Reading the interface of a minibinder with a Paracoccaceae protein phosphatase

The binder covers an exposed strand edge near the C-terminus of the target, a protein phosphatase from Paracoccaceae, along with the neighboring helices and loops. Every structure and binding effect here comes from computation, and none from the laboratory.

Target sequence: MTHVGHVRERNEDAILLDPTGELWAVADGMGGYGHGDVAASIVIDNLTLIEDADQPEARLEQQITAANAEIYDRARRAGQTMGTTIVASMILGDVAHLAWVGDSRIYLLRDGRLSQLSKDHSVVQEMIDGGLISKEDARHHPDRNIVTRALGVGPTVDVSFATLPMRDGDRILLCSDGLTACLTDADIAQIMEKQADLDEIASELVQRTLDLGAPDNVSLIIVSAAKG

Starting binder, 88 residues: MLRILEDPDNPGDLVLVEDRPRRPGSRFRPAVAAVLQRLLSDGEPALLIATLRIEPSPDGSFYRVTVRFRNLDEADRERFLRWFRRRA

A model of the two together, with the target as the first chain:
Amino acid sequence: MTHVGHVRERNEDAILLDPTGELWAVADGMGGYGHGDVAASIVIDNLTLIEDADQPEARLEQQITAANAEIYDRARRAGQTMGTTIVASMILGDVAHLAWVGDSRIYLLRDGRLSQLSKDHSVVQEMIDGGLISKEDARHHPDRNIVTRALGVGPTVDVSFATLPMRDGDRILLCSDGLTACLTDADIAQIMEKQADLDEIASELVQRTLDLGAPDNVSLIIVSAAKG
Amino acid sequence: MLRILEDPDNPGDLVLVEDRPRRPGSRFRPAVAAVLQRLLSDGEPALLIATLRIEPSPDGSFYRVTVRFRNLDEADRERFLRWFRRRA
């Protein structure tokens, strides 16, 4: 398997685009002082080590947990906090295997409906689950940026997983929180359902956040099952 | 192995192509677009755009994987080409 599509950026986000078309990931680094982009690069580099997809969940878990340990050790040696989120998709057969840690998100557009497949590891998500606030109220909550899990914070991490049996016409969106801080799910759905080339749709999502004066960087990947 | 393909209609793009044997096991041929926001040296925001397509050859004997990067400045192009050379 050839991993030519690894893309890094100084804004503490990193993206994996596997040229075999099977593995995609977005990492959103945190920690400031340049340490966030180190953490994001470590998880993306570990994911490039996956040689085959015969056991996608096991392979994703193996490399994400190895990345967590590496980031944790680096942070301790530097005397600094560094961490990253991860959202990843790996396809085996007709099934997308999804993994995440943190508050970056995985969405599915199917039959004109956008739904979030991941569940944020965040304080506000815990409040939503407990019935304390609505999803709409969470968008403006003072603690909206506090994650409850991230890679590199502790010696171990619990990775969340899901599977998606894919259907013709599905579109999967992996994104950092810079997108969702600026656009509602309804805004994202409206753009995602357009009949345009995927790069135009992806660029429009990001351009919309820039037009709103977004303070955070935005990184995203759209995977379409339609037309191959 | 990926190789560079010249596209005279889009000379600023970096285009990588690999021809592969027929890929069994999946009915889906995913199309992928990725966008990464970054700041240029003058502080202006820019979008690095990457696309991946997998298309059957006209006779069906192989699949062509095309990876295209758009809006690379010269530093990004050089950085990516160093990555490509190390993995080739």

The binder's long third strand pairs with the target's backbone from V218 to S224, and its other strands and helix lie alongside. Each trial mutates the reference, meaning the best binder so far, and is compared with it.

Q: Trial 1 is E18N+R29H+P30F. Binder E18 and P30 only graze the target, while R29 rests on target G228. What happens?

A: The variant ranks level with the reference, which stays. F30 reaches target W24, I91, M166 and A225, and N18 and H29 hydrogen-bond to the target's backbone. These extra contacts bring no predicted net gain.

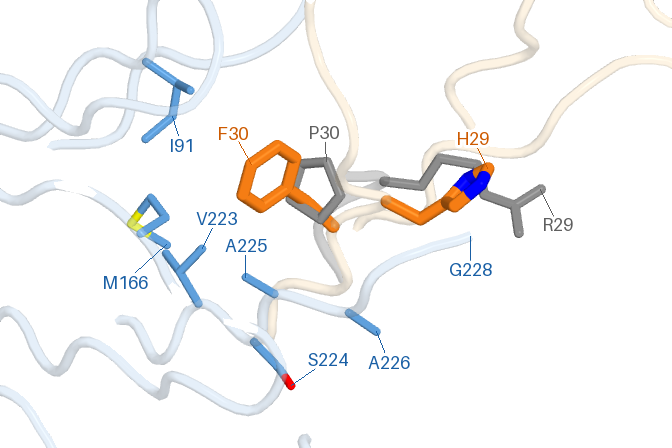
P30F and R29H near target I91, M166 and A225, with old side chains gray, new ones orange and target residues blue. These views use one predicted model apiece and draw its polar contacts as dashes; a bond that most other predictions lack is treated as absent in the text.

Q: Trial 2 is P30F+L52Q, where P30 has little contact and L52, on the fourth strand, leans on target P19. How does it fare?

A: The pair is predicted to stabilize the complex and becomes the reference. F30 packs against target W24, I91, M166, V223 and A225, while Q52 hydrogen-bonds to target W24 and the D18 backbone. An aromatic ring plausibly suits this greasy patch, although trial 1 shows that it does not guarantee a gain.

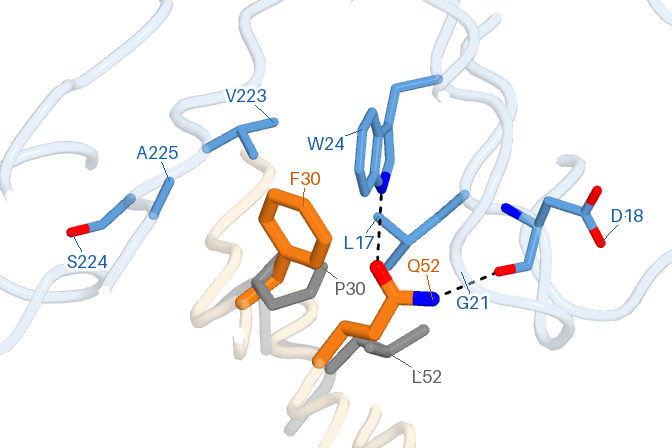
P30F and L52Q near target D18, W24, V223 and A225.

Q: Trial 3 is V35I+L40R+W83R. V35 sits on target A202 and V206, the L40 backbone bonds to target R10, and W83, in the helix, touches target H3 and V4. What follows?

A: The ranking holds steady, so the reference stays. I35 adds target S203 and R83 forms a salt bridge with target D45, but R40 has no lasting partner. Gains and losses may cancel.

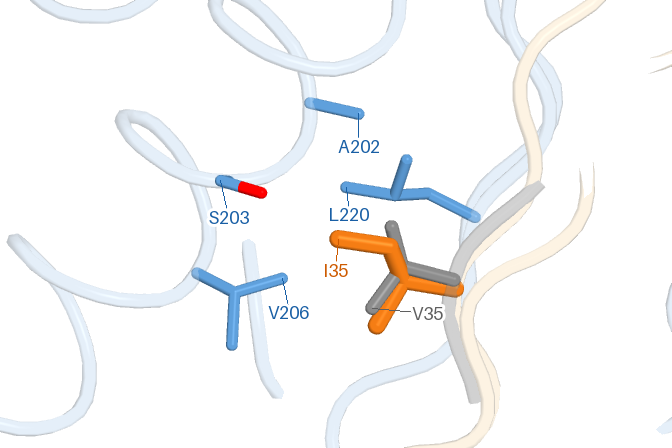
V35I beside target A202, S203, V206 and L220.

Q: Trial 4 is R27D+F28E+R70Y. Loop residues R27 and R70 form salt bridges with target D94 and D199 respectively, and F28 lies across target D94, M166 and R167. What is the effect?

A: The set is computed to be strongly unfavorable and is dropped. No reliable binding arrangement emerges. Placing acids near target D94 while giving up the ring and the salt bridges is a likely cause.

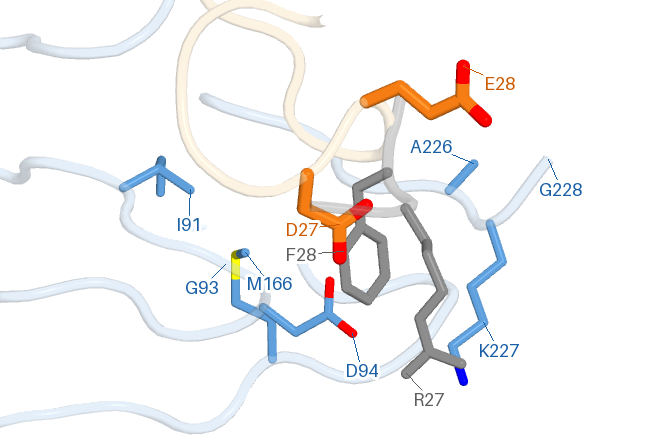
F28E and R27D, laid onto the earlier design's pose, near target D94, M166 and K227.

Q: Trial 5 is R23H+L36Y. Loop residue R23 forms a salt bridge with target E22, and L36 touches target V7, E9 and D13. Does the ranking move?

A: Hardly, and the reference stays. H23 holds target E22 with a hydrogen bond, and Y36 settles on target I15 and S219. Both positions seem able to trade one contact for another.

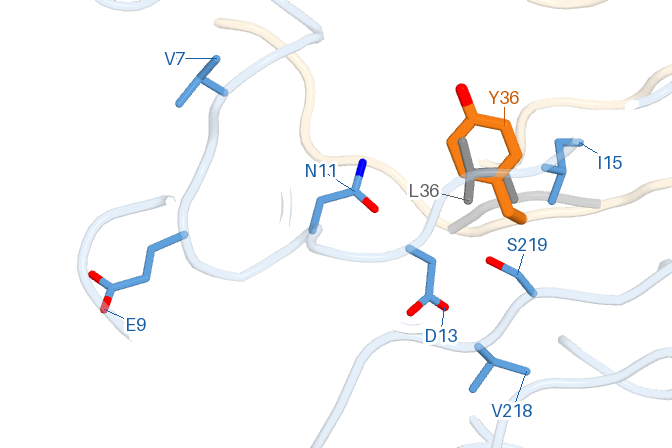
L36Y among target V7, E9, D13, I15 and S219.

Q: Trial 6 is L36I+Q52M, changing that same leucine and the glutamine bonded to target D18 and W24. What results?

A: The pair is computed to be neutral and is not kept. I36 meets target V7 and I15, and M52 packs on target L17, which may make up for the lost hydrogen bonds.

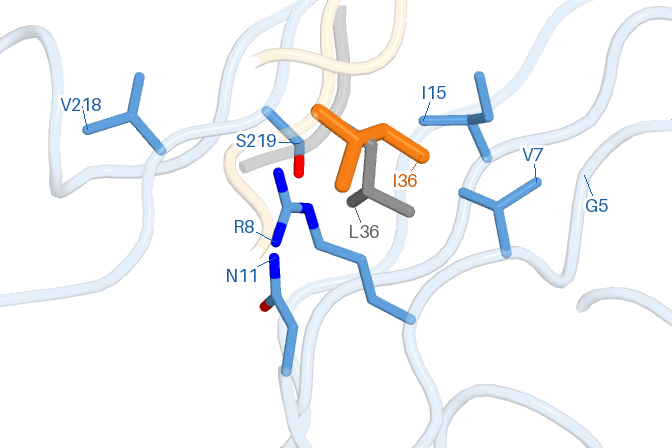
L36I near target V7, I15 and S219.

Q: Trial 7 is F28W+V32R+A50I. F28 covers target M166 and its neighbors, V32 sits on target W24 and V223, and A50 brushes target L17. How do larger side chains do?

A: They are predicted to destabilize the complex and are discarded. W28 hydrogen-bonds to target D94, R32 to the target G21 backbone, and I50 reaches target V7 and L17. However, binder F30 loses target V223, so crowding, or a charge on a nonpolar patch, may be responsible.

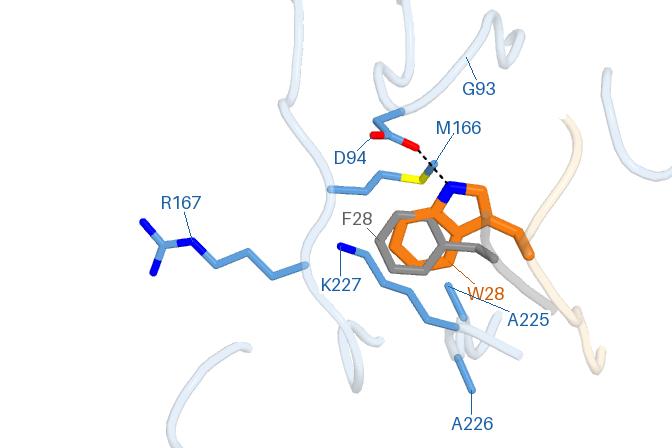
F28W beside target D94, M166, R167 and K227.

Q: Trial 8 is F30P+V35T+Q37R, all on the third strand. F30 occupies the target I91 patch, while V35 and Q37 pair with the backbone of target L220 and V218. Where does it rank?

A: It ranks lower, and the reference stays. The binder shifts, P30 makes little contact, and T35 and R37 bond to target S219 and D13 in place of their strand partners. The lost pairing and ring packing probably both matter.

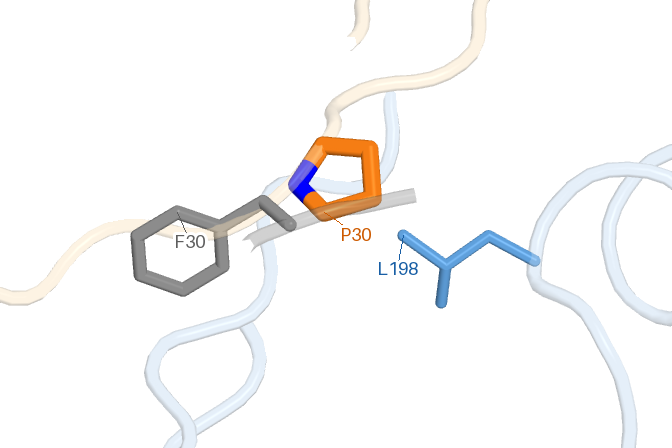
F30P near target L198, with the old binder laid onto the new pose.

Q: Trial 9 is R23Y+A31L+L48T. R23 engages target E22, A31 pairs with the target S224 backbone, and L48 touches target V7. What happens?

A: The variant ranks far lower and is dropped. It has no dependable pose, so the cause is uncertain. Leucine may be too bulky for the paired strand, or the lost salt bridge and packing may count.

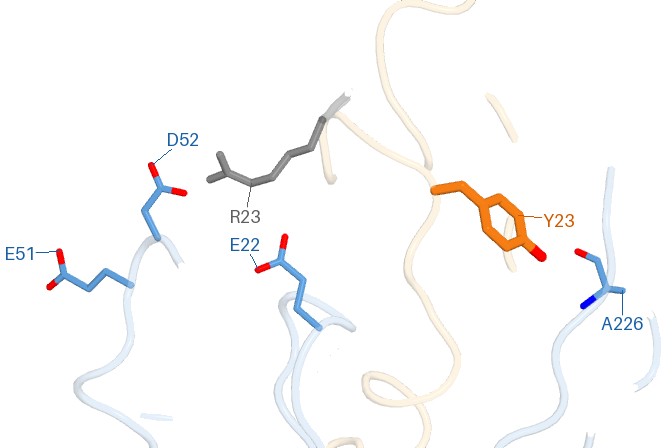
R23Y, laid onto the earlier design's pose, near target E22, E51 and D52.

Q: Trial 10 is S26E+L36N+W83R. Loop residue S26 rests on target G93, L36 on target V7, E9 and D13, and W83 on target H3 and V4. What is the outcome?

A: The combination is computed to be favorable and becomes the reference. The binder repositions, with N36 hydrogen-bonding to target S219 and the N11 backbone, and R83 forming salt bridges with target D13 and D45. E26 has no stable contact. Polar partners appear to suit this region, but W83R brought no net gain in trial 3, so the credit belongs to the set.

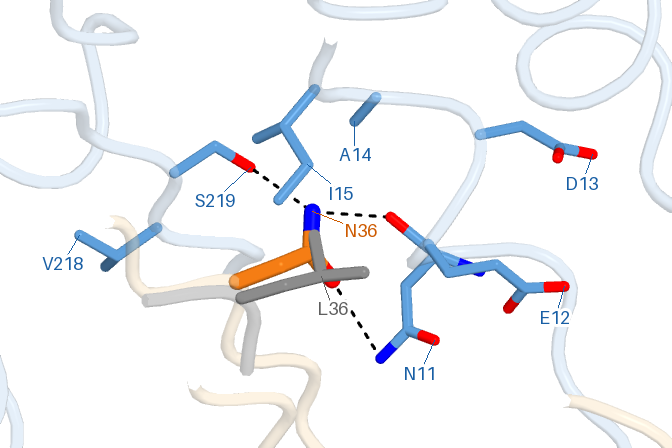
L36N among target N11, D13, I15 and S219.

Q: Trial 11 is L39E+V67T. L39, late in the third strand, touches target P215, and V67, on the fifth, touches target L17. How does it fare?

A: It ranks higher and is the new reference. The E39 backbone hydrogen-bonds to target N217, T67 keeps only a light touch, and binder E26 now bonds to the target G93 backbone. Slightly better seating may help, but the contacts do not explain why these side chains are preferred.

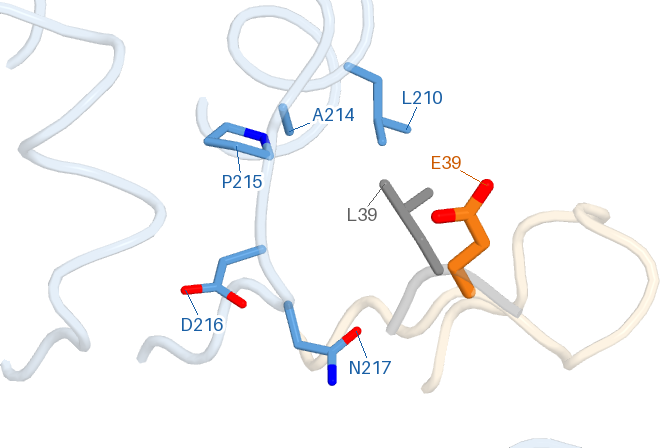
L39E near target P215, D216 and N217.

Q: Trial 12 is E18N+S61T. E18, on the second strand, lies against target P19 and T20, while loop residue S61 has no regular partner. What follows?

A: The predicted stability is essentially unchanged, and the reference stays. N18 bonds to the target P19 backbone and T61 remains free, suggesting that both sites are tolerant.

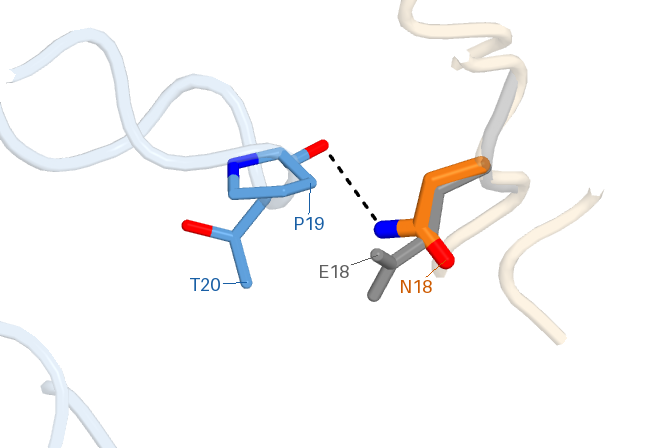
E18N beside target P19 and T20.

Q: Trial 13 is R29H+Q37R. R29 pairs with the target A226 backbone, and Q37 pairs with target V218 while touching target V206 and L210. What is the effect?

A: The two designs rank alike, so the reference stays. Both new residues keep the pairing, and R37 adds a bond to the target D216 backbone. Arginine here thus seems insufficient to explain trial 8.

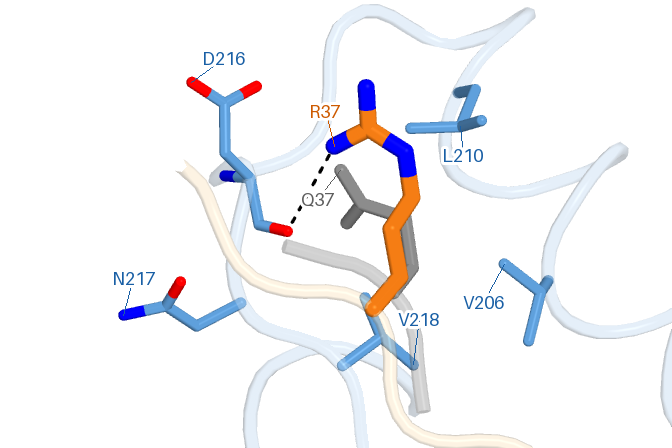
Q37R near target V206, L210, D216 and V218.

Q: Trial 14 is R29H+V35I+N71G. R29 and V35 pair with target A226 and L220, and loop residue N71 has no steady contact. What results?

A: The set is computed to be neutral and is not kept. Pairing survives, I35 again reaches target S203, and G71 stays unengaged. Either branched hydrophobic residue appears to fit at binder position 35.

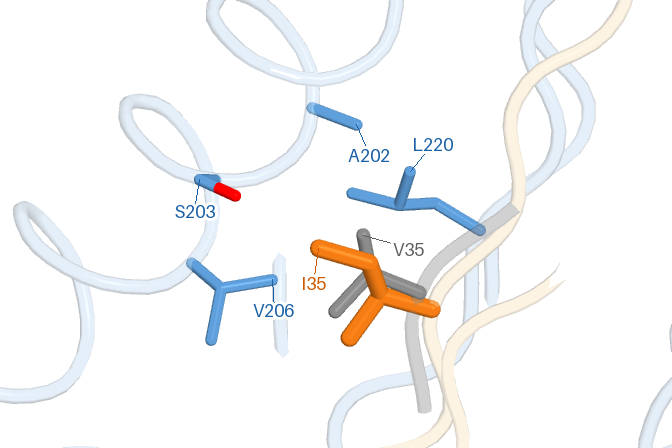
V35I against target A202, S203 and V206.

Q: Trial 15 is F69Y+R79E. F69, on the fifth strand, grazes target L17, and R79, in the helix, forms a salt bridge with target D13 close to target R8. Does the ranking move?

A: It stays about level, and the reference remains. Y69 and E79 scarcely touch the target. Losing the salt bridge may be offset by relief of repulsion from target R8.

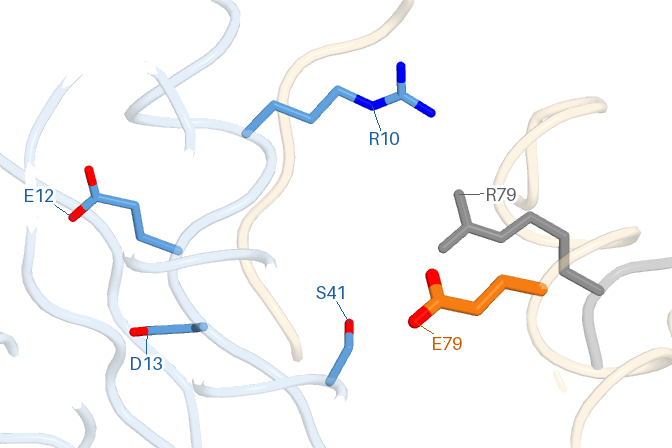
R79E near target R10, E12, D13 and S41.

Q: Trial 16 is E26L+N36Y+L48E. E26 bonds to the target G93 backbone, N36 bonds to target S219, and L48 has no persistent contact. What happens?

A: The set is predicted to destabilize the complex greatly and is dropped. L26 spreads onto target D94, M166 and R167, where binder F28 sits in the reference. Y36 touches target N11 without the S219 bond, and E48 finds no partner. Competition for the F28 site is a possible cause, while tyrosine at binder position 36 was tolerated in trial 5.

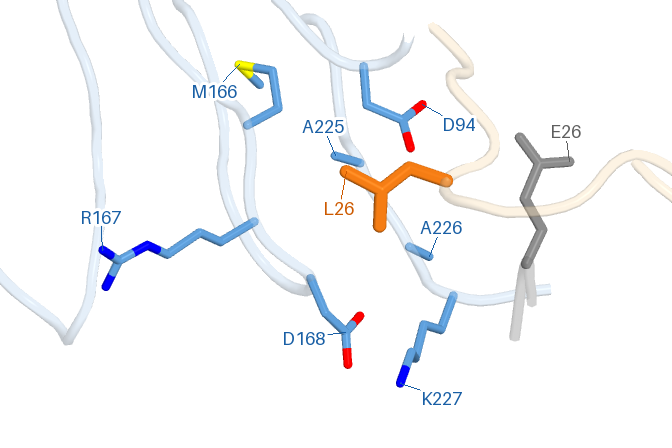
E26L near target D94, M166 and R167, with the old binder laid onto the new pose.

The best design comes from trial 11. It carries S26E+P30F+L36N+L39E+L52Q+V67T+W83R, ranks far higher than the start and has a confidently predicted interface.

Final binder: MLRILEDPDNPGDLVLVEDRPRRPGERFRFAVAAVNQRELSDGEPALLIATQRIEPSPDGSFYRVTTRFRNLDEADRERFLRRFRRRA

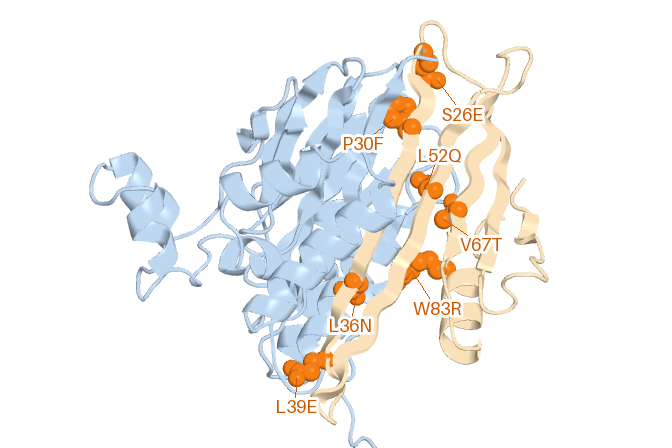
The final complex, with the target pale blue, the binder pale orange and side chains that differ from the start as orange spheres.

For this target, the predictions favor a strand whose backbone at binder positions 29, 31, 33, 35 and 37 pairs with target A226 through V218. Along it, they favor phenylalanines at binder 28 and 30 for the target M166 and I91 region, and compact nonpolar side chains from binder 31 to 35. Around that core, the best model has asparagine at binder 36 bonding to target S219, and arginines at binder 23, 70 and 83 facing target E22, D199, and the D13 and D45 pair.

The predictions argue against acids at binder 27 and 28, bulky residues at 31 and 32, a large hydrophobe at 26, and changes that break strand pairing. Each warning comes from mutations made together, so none is pinned to a single residue.